Client: My target is an HTH arsR-type domain-containing protein from Methanococcus maripaludis: MLFKLLAKKYVKDILFLLNDRDEVSFKEILEIFGIDKSNLSKLMKELEKNYLVSRREESHELKIPKSFFKLTKKGQNAIKLYELEEKIQSGEEINEDSVFVINGNNNQNNIIGNNNRFQNGK

My starting minibinder is: SEEDEEEIRAIVREAFRRVFDRFRNSGGYLDDDSEEDLFILFGLNIILILRKLEGKNKEIALDAADEALDEVLEEFKELKEEKEEDDDDDDD

Backbone model:
Amino acid sequence: MLFKLLAKKYVKDILFLLNDRDEVSFKEILEIFGIDKSNLSKLMKELEKNYLVSRREESHELKIPKSFFKLTKKGQNAIKLYELEEKIQSGEEINEDSVFVINGNNNQNNIIGNNNRFQNGK
Amino acid sequence: SEEDEEEIRAIVREAFRRVFDRFRNSGGYLDDDSEEDLFILFGLNIILILRKLEGKNKEIALDAADEALDEVLEEFKELKEEKEEDDDDDDD
């Protein structure tokens, strides 16, 4: 799974579009977001390679094939993750115990919580 | 700094390792649904870590998350294969 890919510009919006519309053509995505054609092509290939979307092509002997995209199950799980991120950003508190699902001592603050070394230096 | 970069990578790796190990120790089953649920838990951990970082350190953490994910998923795959061999002889 590629967390860097999920953080790229447009990826969240594209995945939500696919969640709303079931299947969307490459042309529709291009028109809706105004993304450069070459950049969108690369991005959709990365999404497919990481199993976030599936591609279906309509082959036409006399025309360039049309590509259509749907969310996979993994893509649907990414939607759930983005929805949780929005709750965090809106200031809704998250039960850290429920985040880990597993009962036990949660020591996530020991990782970087009170460590100022990563925040200074500009 | 190189020390800060190494510390961030270690923090992310440890967070992902702890999620995976706690899942295993709770008696969770290793199947395709479990793998997807773990993705959500890993993702939440990286979101919380990223909120405490700025600039270049966010990219370091994202790189570390992808590396840590690959490591734990490979271990997950090995455990799935090992279970299938043992299950041929075991009855519930």
């Amino acid at each position: 799974m590629l967390f860097k890919l999920l953080a790229k510009k447009y990826v969240k919006d594209i995945l939500f579009l696919l969640n709303d519309r079931d299947e969307v053509s490459f042309k529709e995505i291009l028109e809706i977001f105004g993304i450069d054609k070459s950049n969108l092509s690369k991005l959709m290939k990365e999404l497919e390679k990481n199993y976030l979307v599936s591609r279906r092509e309509e082959s036409h002997e006399l025309k360039i094939p049309k590509s259509f995209f749907k969310l996979t199950k993994k893509g649907q799980n990414a939607i759930k993750l983005y929805e949780l991120e929005e709750k965090i950003q809106s200031g809704e508190e998250i039960n850290e115990d429920s985040v880990f699902v597993i009962n036990g001592n949660n020591n996530q603050n020991n990782i970087i919580g009170n460590n100022n070394r990563f925040q200074n230096g500009k | 700094s190189e020390e800060d970069e190494e510390e961030i990578r270690a923090i992310v790796r440890e967070a992902f390792r702890r999620v995976f190990d706690r899942f295993r120790n709770s008696g969770g089953y290793l199947d395709d649904d479990s793998e997807e649920d773990l993705f959500i838990l890993f993702g939440l951990n990286i979101i919380l870590i990223l909120r405490k970082l700025e600039g270049k350190n966010k990219e370091i953490a994202l790189d570390a998350a992808d590396e840590a994910l690959d490591e734990v998923l490979e271990e997950f795959k090995e455990l799935k294969e090992e279970k299938e061999e043992d299950d041929d002889d075991d009855d519930d």

Where do they meet?

Consultant: The binder's helices cover the target's N-terminal region, around Phe3 and Lys4, and a helical stretch from Lys73 to Ile88, reaching loop residues Val99 and Phe100. All structures and binding outcomes here are computed predictions, not measurements.

Client: The first design has G43V, L48Y and E54Q. In the binder's second helix, Gly43 grazes the target's Phe3 and Leu81, and Leu48 rests on its Ile88. Loop residue Glu54 has no regular partner.

Consultant: Predicted affinity decreases sharply, and no reliable complex emerges. Valine may crowd a space that glycine leaves open, or tyrosine may be too bulky beside the target's Ile88.

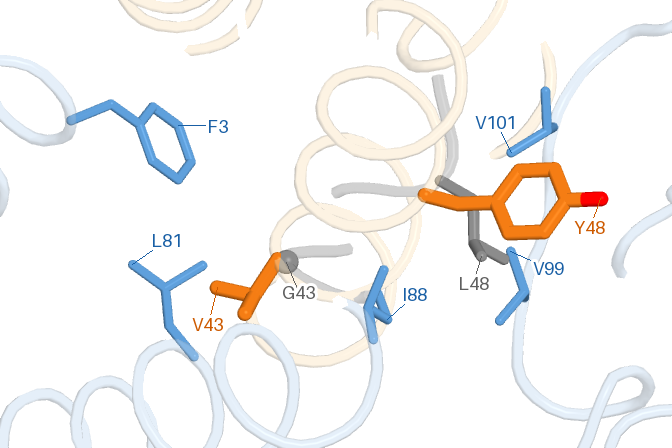
L48Y and G43V near the target's Phe3, Leu81 and Ile88, with old side chains gray, new ones orange and target residues blue. Here and below, any dashes link polar atoms that lie close in one sampled model; the text counts only contacts that most of the models share.

Client: What about E7S and R22Q in the first helix, with L53F in a loop? None of the old residues holds steady contact with the target.

Consultant: This design is far less likely to bind, by the model, and its placement is uncertain. The original contacts don't explain why.

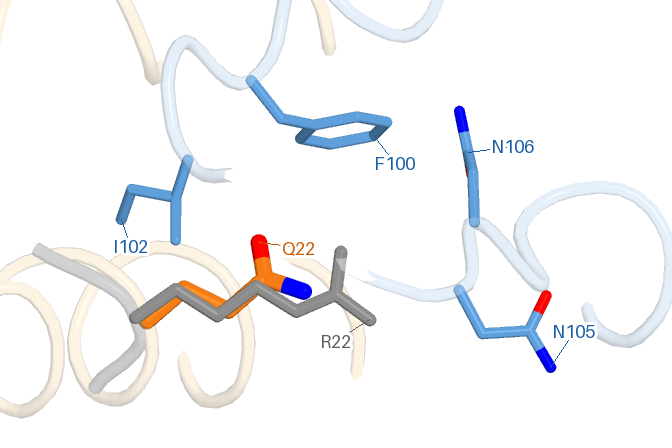
R22Q overlaid on the earlier pose, near the target's Phe100, Ile102 and Asn105.

Client: And R22P, L44F and L53G? Only Leu44, in the second helix, has firm partners: the target's Leu84 and Val99.

Consultant: Together they are predicted to be severely damaging, leaving no trustworthy pose. Proline could disrupt the first helix, and phenylalanine could overfill the space at 44.

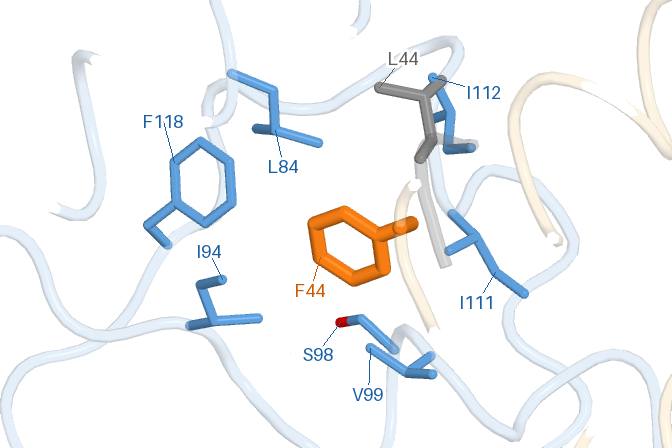
L44F among the target's Leu84, Ile94 and Val99.

Client: Next come F39E, I47F and D66E. Phe39, in the second helix, nestles among the target's Phe3, Leu6, Asn77, Ala78 and Leu81. Ile47 meets the target's Leu81 and Glu85. Asp66, in the third helix, touches the target's Leu2 and Phe3 and hydrogen-bonds to its backbone at Phe3 and Lys4.

Consultant: Predicted affinity decreases steeply, with no dependable arrangement. A charge in the largely hydrophobic pocket at 39 is probably costly, and the longer glutamate at 66 may overshoot the backbone.

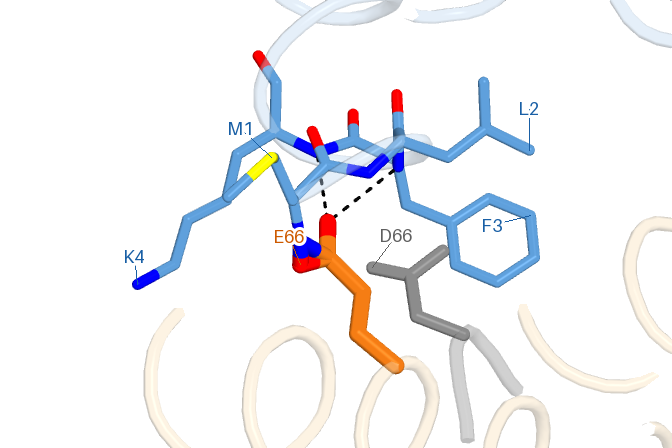
D66E beside the target's Met1, Leu2, Phe3 and Lys4.

Client: Consider F16M, F39N and D63G. Besides Phe39's pocket, these involve first-helix Phe16, against the target's Phe3, and third-helix Asp63, salt-bridged to its Lys4.

Consultant: The model makes this design much less likely to bind and cannot place it convincingly. Two aromatic rings around the target's Phe3 disappear along with a charge pair, and any of those losses could matter.

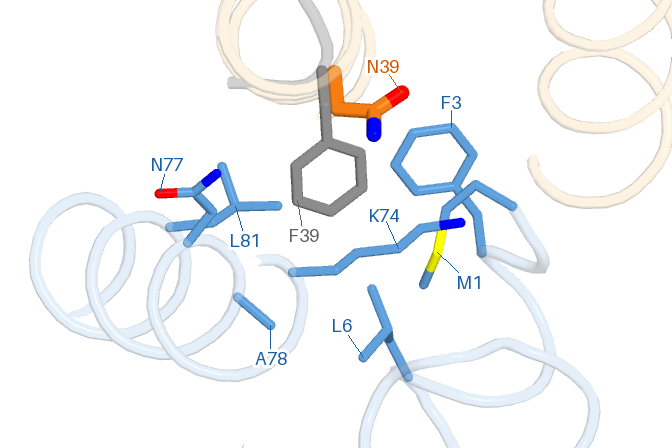
F39N overlaid on the earlier pose, among the target's Phe3, Leu6 and Leu81.

Client: How about I8Y, F39Y and D66M? Ile8, in the first helix, has no lasting target contact, while Phe39 fills its pocket and Asp66 holds the target's backbone.

Consultant: The set is predicted to be heavily damaging, and the docking is unresolved. Tyrosine's hydroxyl may not fit the pocket, and methionine cannot reproduce aspartate's hydrogen bonds.

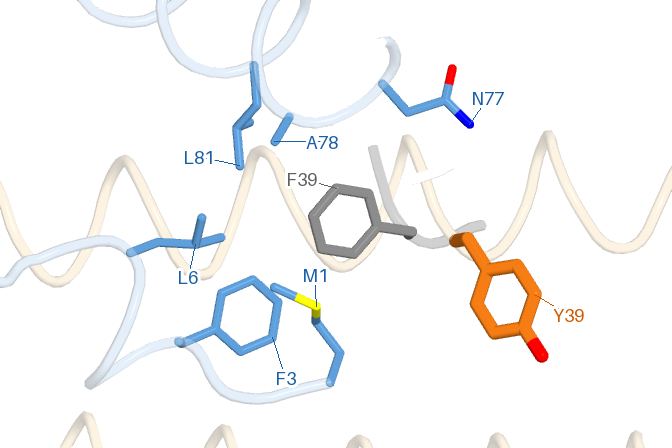
F39Y overlaid on the earlier pose, near the target's Phe3, Asn77 and Ala78.

Client: Take D4T, I40E and L44V. First-helix Asp4 has no stable partner, second-helix Ile40 lies against the target's Lys80 and Leu81, and Leu44 meets its Leu84 and Val99.

Consultant: Predicted affinity decreases greatly, without a credible complex. Glutamate against the target's Leu81 is a plausible cause, though the replacements aren't separated.

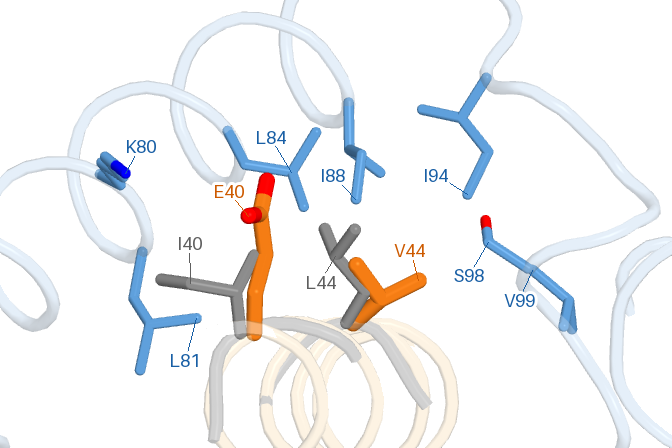
L44V and I40E beside the target's Lys80, Leu81, Leu84 and Val99.

Client: What of E7P, G43S and D66F? Glu7 lacks a steady partner, Gly43 skims the target's Phe3 and Leu81, and Asp66 bonds to its backbone.

Consultant: Binding is far less likely, by the model, and no pose is convincing. Phenylalanine at 66 forfeits the side-chain hydrogen bonds, while proline may distort the first helix.

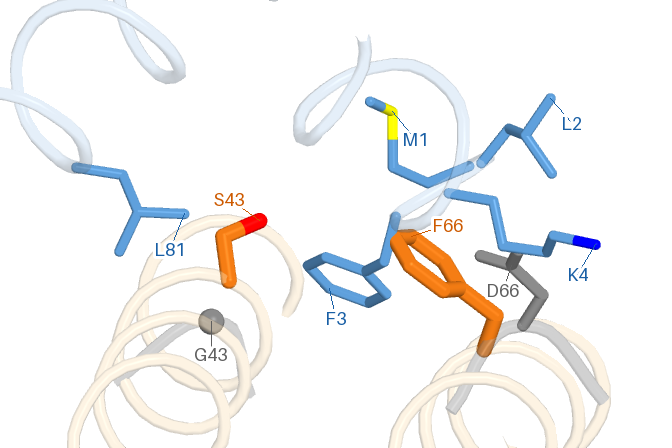
D66F and G43S overlaid on the earlier pose, near the target's Leu2, Phe3 and Leu81.

Client: Now F42L, L44V and N45R, all in the second helix. Phe42 brushes the target's Phe3, Leu44 rests on its Leu84 and Val99, and Asn45 grazes its Phe100.

Consultant: Predicted affinity increases, and this design replaces the start as the incumbent. The new residues touch the target only lightly: Leu42 at Phe3, Val44 at Leu81 and Leu84, and Arg45 at Ile111. The binder shifts, so Ile47 gains the target's Ile88 while Phe39 loses its Leu6 and Ala78. Smaller side chains may let the helix settle differently. L44V also appeared beside I40E, so its companions evidently matter.

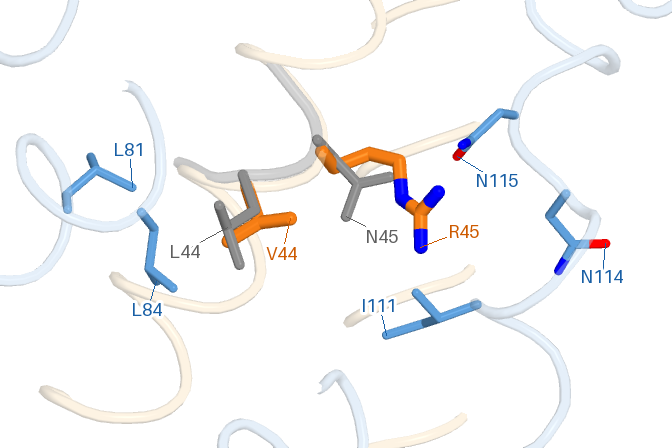
L44V and N45R, with the old binder overlaid on the new pose, near the target's Leu81, Leu84 and Ile111.

Client: On that incumbent, what do D37N, I46L and L73M do? In the second helix, Asp37 skims the target's Asn103 and Ile46 sits on its Phe3. Third-helix Leu73 has no consistent contact.

Consultant: They are predicted to be advantageous, giving a new incumbent. Asn37 settles against the target's Asn103, Leu46 keeps Phe3 as its partner, and Met73 stays unengaged. As the pose moves, the binder's Arg45 forms a salt bridge with the target's Glu96, though its Ile40 loses the target's Asn77 and its Ala65 leaves Phe3. The added contacts may outweigh those losses.

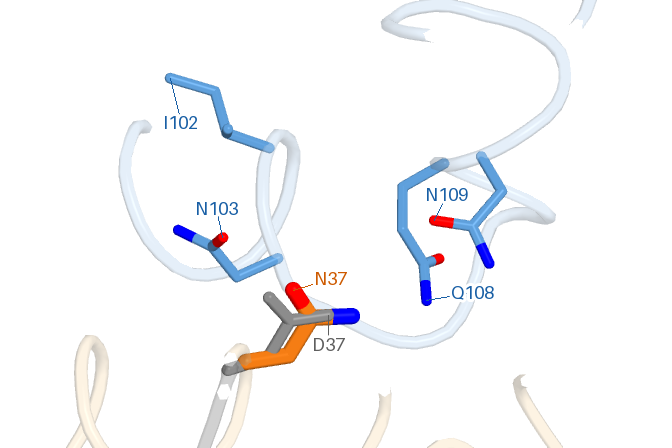
D37N near the target's Ile102, Asn103 and Gln108.

Client: Suppose we add V19T, D31H and F39M. First-helix Val19 now has no steady partner, loop residue Asp31 brushes the target's Gly104, and Phe39 contacts its Leu2, Phe3, Leu6, Asn77 and Leu81.

Consultant: This design is less likely to bind than the incumbent, by the model. Met39 retains only the target's Leu2, and neither Thr19 nor His31 engages. The shifted binder gains contacts elsewhere, including a salt bridge from its Asp33 to the target's Lys73, but these apparently cannot compensate for the missing ring.

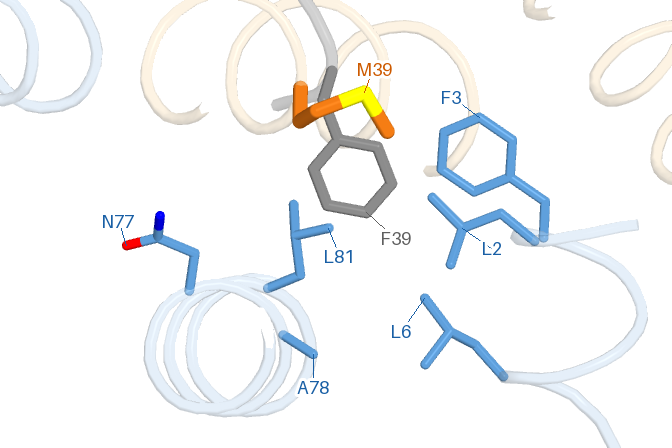
F39M among the target's Leu2, Phe3, Leu6 and Leu81.

Client: And E59L, D66S and D70Q, in the third helix? Glu59 grazes the target's Lys4, Asp70 grazes its Met1, and Asp66 hydrogen-bonds along its backbone from Met1 to Lys4.

Consultant: Predicted affinity decreases markedly. In the altered pose, Ser66 still bonds to the target's Met1, Phe3 and Lys4, but loses the Leu2 bond and the packing against Leu2 and Phe3. Leu59 and Gln70 find no regular partners. Removing three acids near the positively charged N-terminal region probably weakens the attraction.

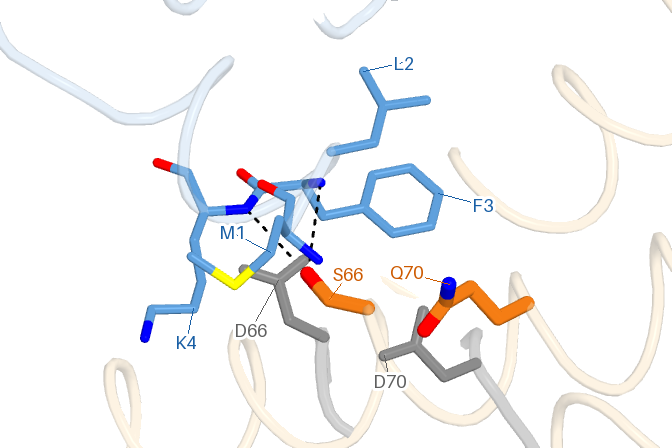
D66S and D70Q beside the target's Met1, Leu2, Phe3 and Lys4.

Client: What happens with R22E, R51M and L69F? Arg22 skims the target's Phe100, second-helix Arg51 leans on its Ile88, and third-helix Leu69 meets its Leu2 and Phe3.

Consultant: The design is more likely to bind, by the model, and becomes the incumbent. Met51 and Phe69 keep the same partners, perhaps suiting those hydrophobic surfaces better, while Glu22 has none. With a shift in pose, the binder's Phe39 regains the target's Ala78, its Leu41 leaves Phe100, and its Arg45 loses the salt bridge to Glu96.

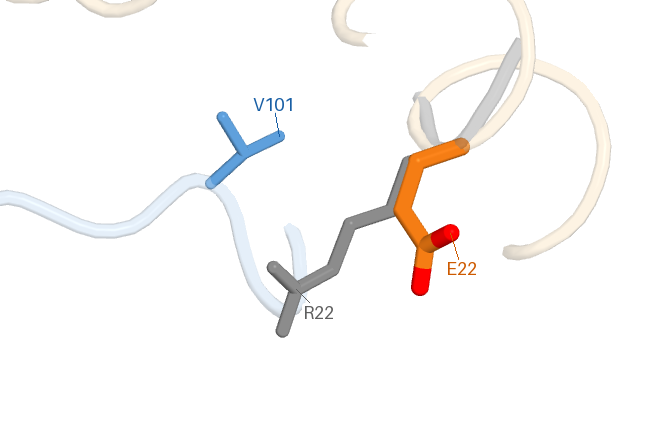
R22E, with the old binder overlaid on the new pose, near the target's Val101.

Client: Then L46E, K52L and F69L? Leu46 rests on the target's Phe3, second-helix Lys52 brushes its Glu96, and Phe69 covers its Leu2 and Phe3.

Consultant: That combination is predicted to be strongly damaging. Glu46 only grazes the target's Phe3, Leu52 disengages, and Leu69 keeps both partners. The binder moves, picking up the target's Ile111 and Ile112 but losing its Ala78. Leucine at 69 served in earlier incumbents, so the new charge beside Phe3 is the likelier cause.

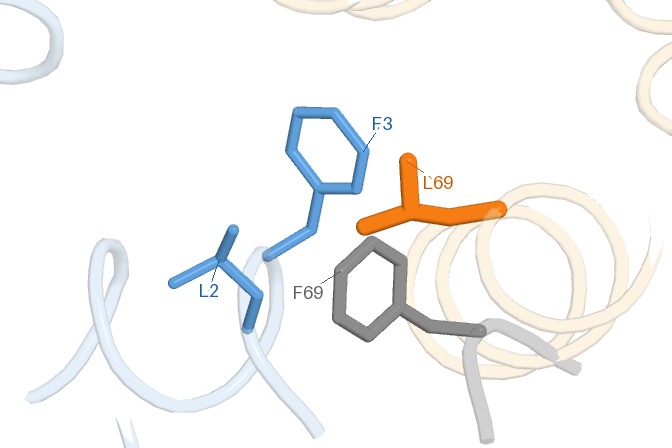
F69L against the target's Leu2 and Phe3.

Client: How do E36N, M51K and F69L fare? Second-helix Glu36 forms salt bridges with the target's Lys73 and Lys80 and touches its Asn77. Met51 lies on the target's Ile88, and Phe69 on its Leu2 and Phe3.

Consultant: Predicted affinity decreases relative to the incumbent. Asn36 hydrogen-bonds to the target's Asn77, Lys51 bonds to the backbone of its Ile88, and Leu69 keeps its partners. In the shifted pose, the binder's Asp33 pairs with the target's Lys73, but its Phe39 loses Ala78 and its Ile40 trades Leu81 for Asn77. The new polar contacts seem a poor exchange for the lost salt bridges and packing.

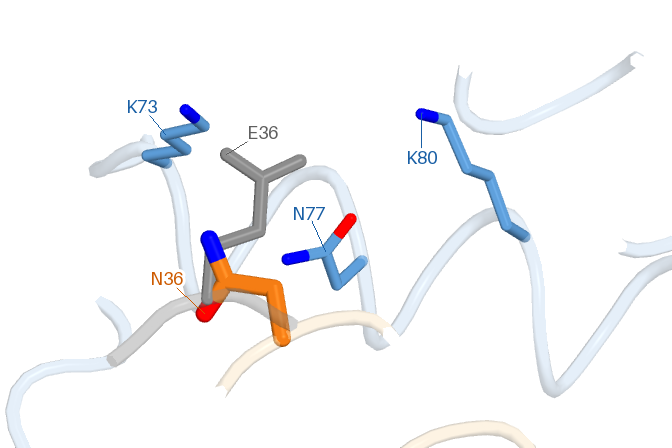
E36N near the target's Lys73, Asn77 and Lys80.

Client: What about F39M, I47K and D66V? Phe39 fills its pocket, Ile47 contacts the target's Leu81, Glu85 and Ile88, and Asp66 grips its N-terminal backbone.

Consultant: By the model, this design is far less likely to bind, and no reliable pose remains. Losing the ring, charging a mostly hydrophobic contact and removing hydrogen bonds may all contribute.

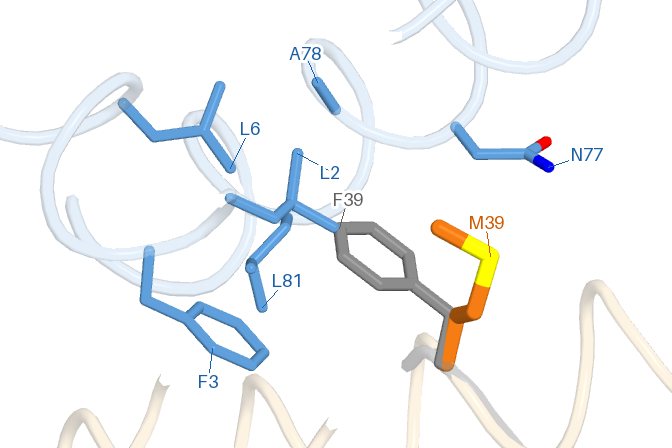
F39M overlaid on the earlier pose, among the target's Phe3, Leu6, Ala78 and Leu81.

Client: Which design is best overall?

Consultant: The incumbent carrying R22E, D37N, F42L, L44V, N45R, I46L, R51M, L69F and L73M. Its modelled interface is confident, and its predicted affinity is far above the start's: SEEDEEEIRAIVREAFRRVFDEFRNSGGYLDDDSEENLFILLGVRLILILMKLEGKNKEIALDAADEAFDEVMEEFKELKEEKEEDDDDDDD

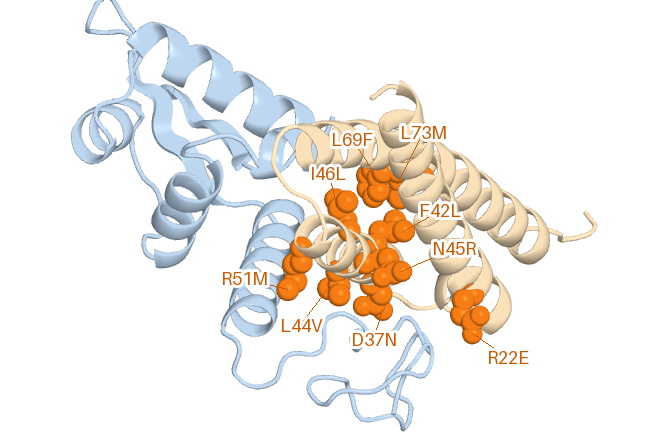
The final complex, with the target pale blue, the binder pale orange and side chains that differ from the start as orange spheres.

Client: So what does this target want?

Consultant: The predictions favor a hydrophobic enclosure for its Phe3, built from the binder's Phe16, Phe39, Leu46, Leu62 and Phe69, with Phe39 also reaching the target's Leu6, Ala78 and Leu81. The binder's Ile40, Val44, Ile47 and Met51 extend that nonpolar face across the target's Leu81, Ile88 and Val99. Acids belong at the edges: the binder's Asp66 at the N-terminal backbone, Asp63 at Lys4, Glu35 at Lys74, and Glu36 at Lys73 and Lys80.

They disfavor replacing the binder's Phe39 or Asp66, enlarging its Gly43, placing charges at 40, 46 or 47, and putting proline in its first helix. Because replacements always come in groups, each of these preferences remains an inference.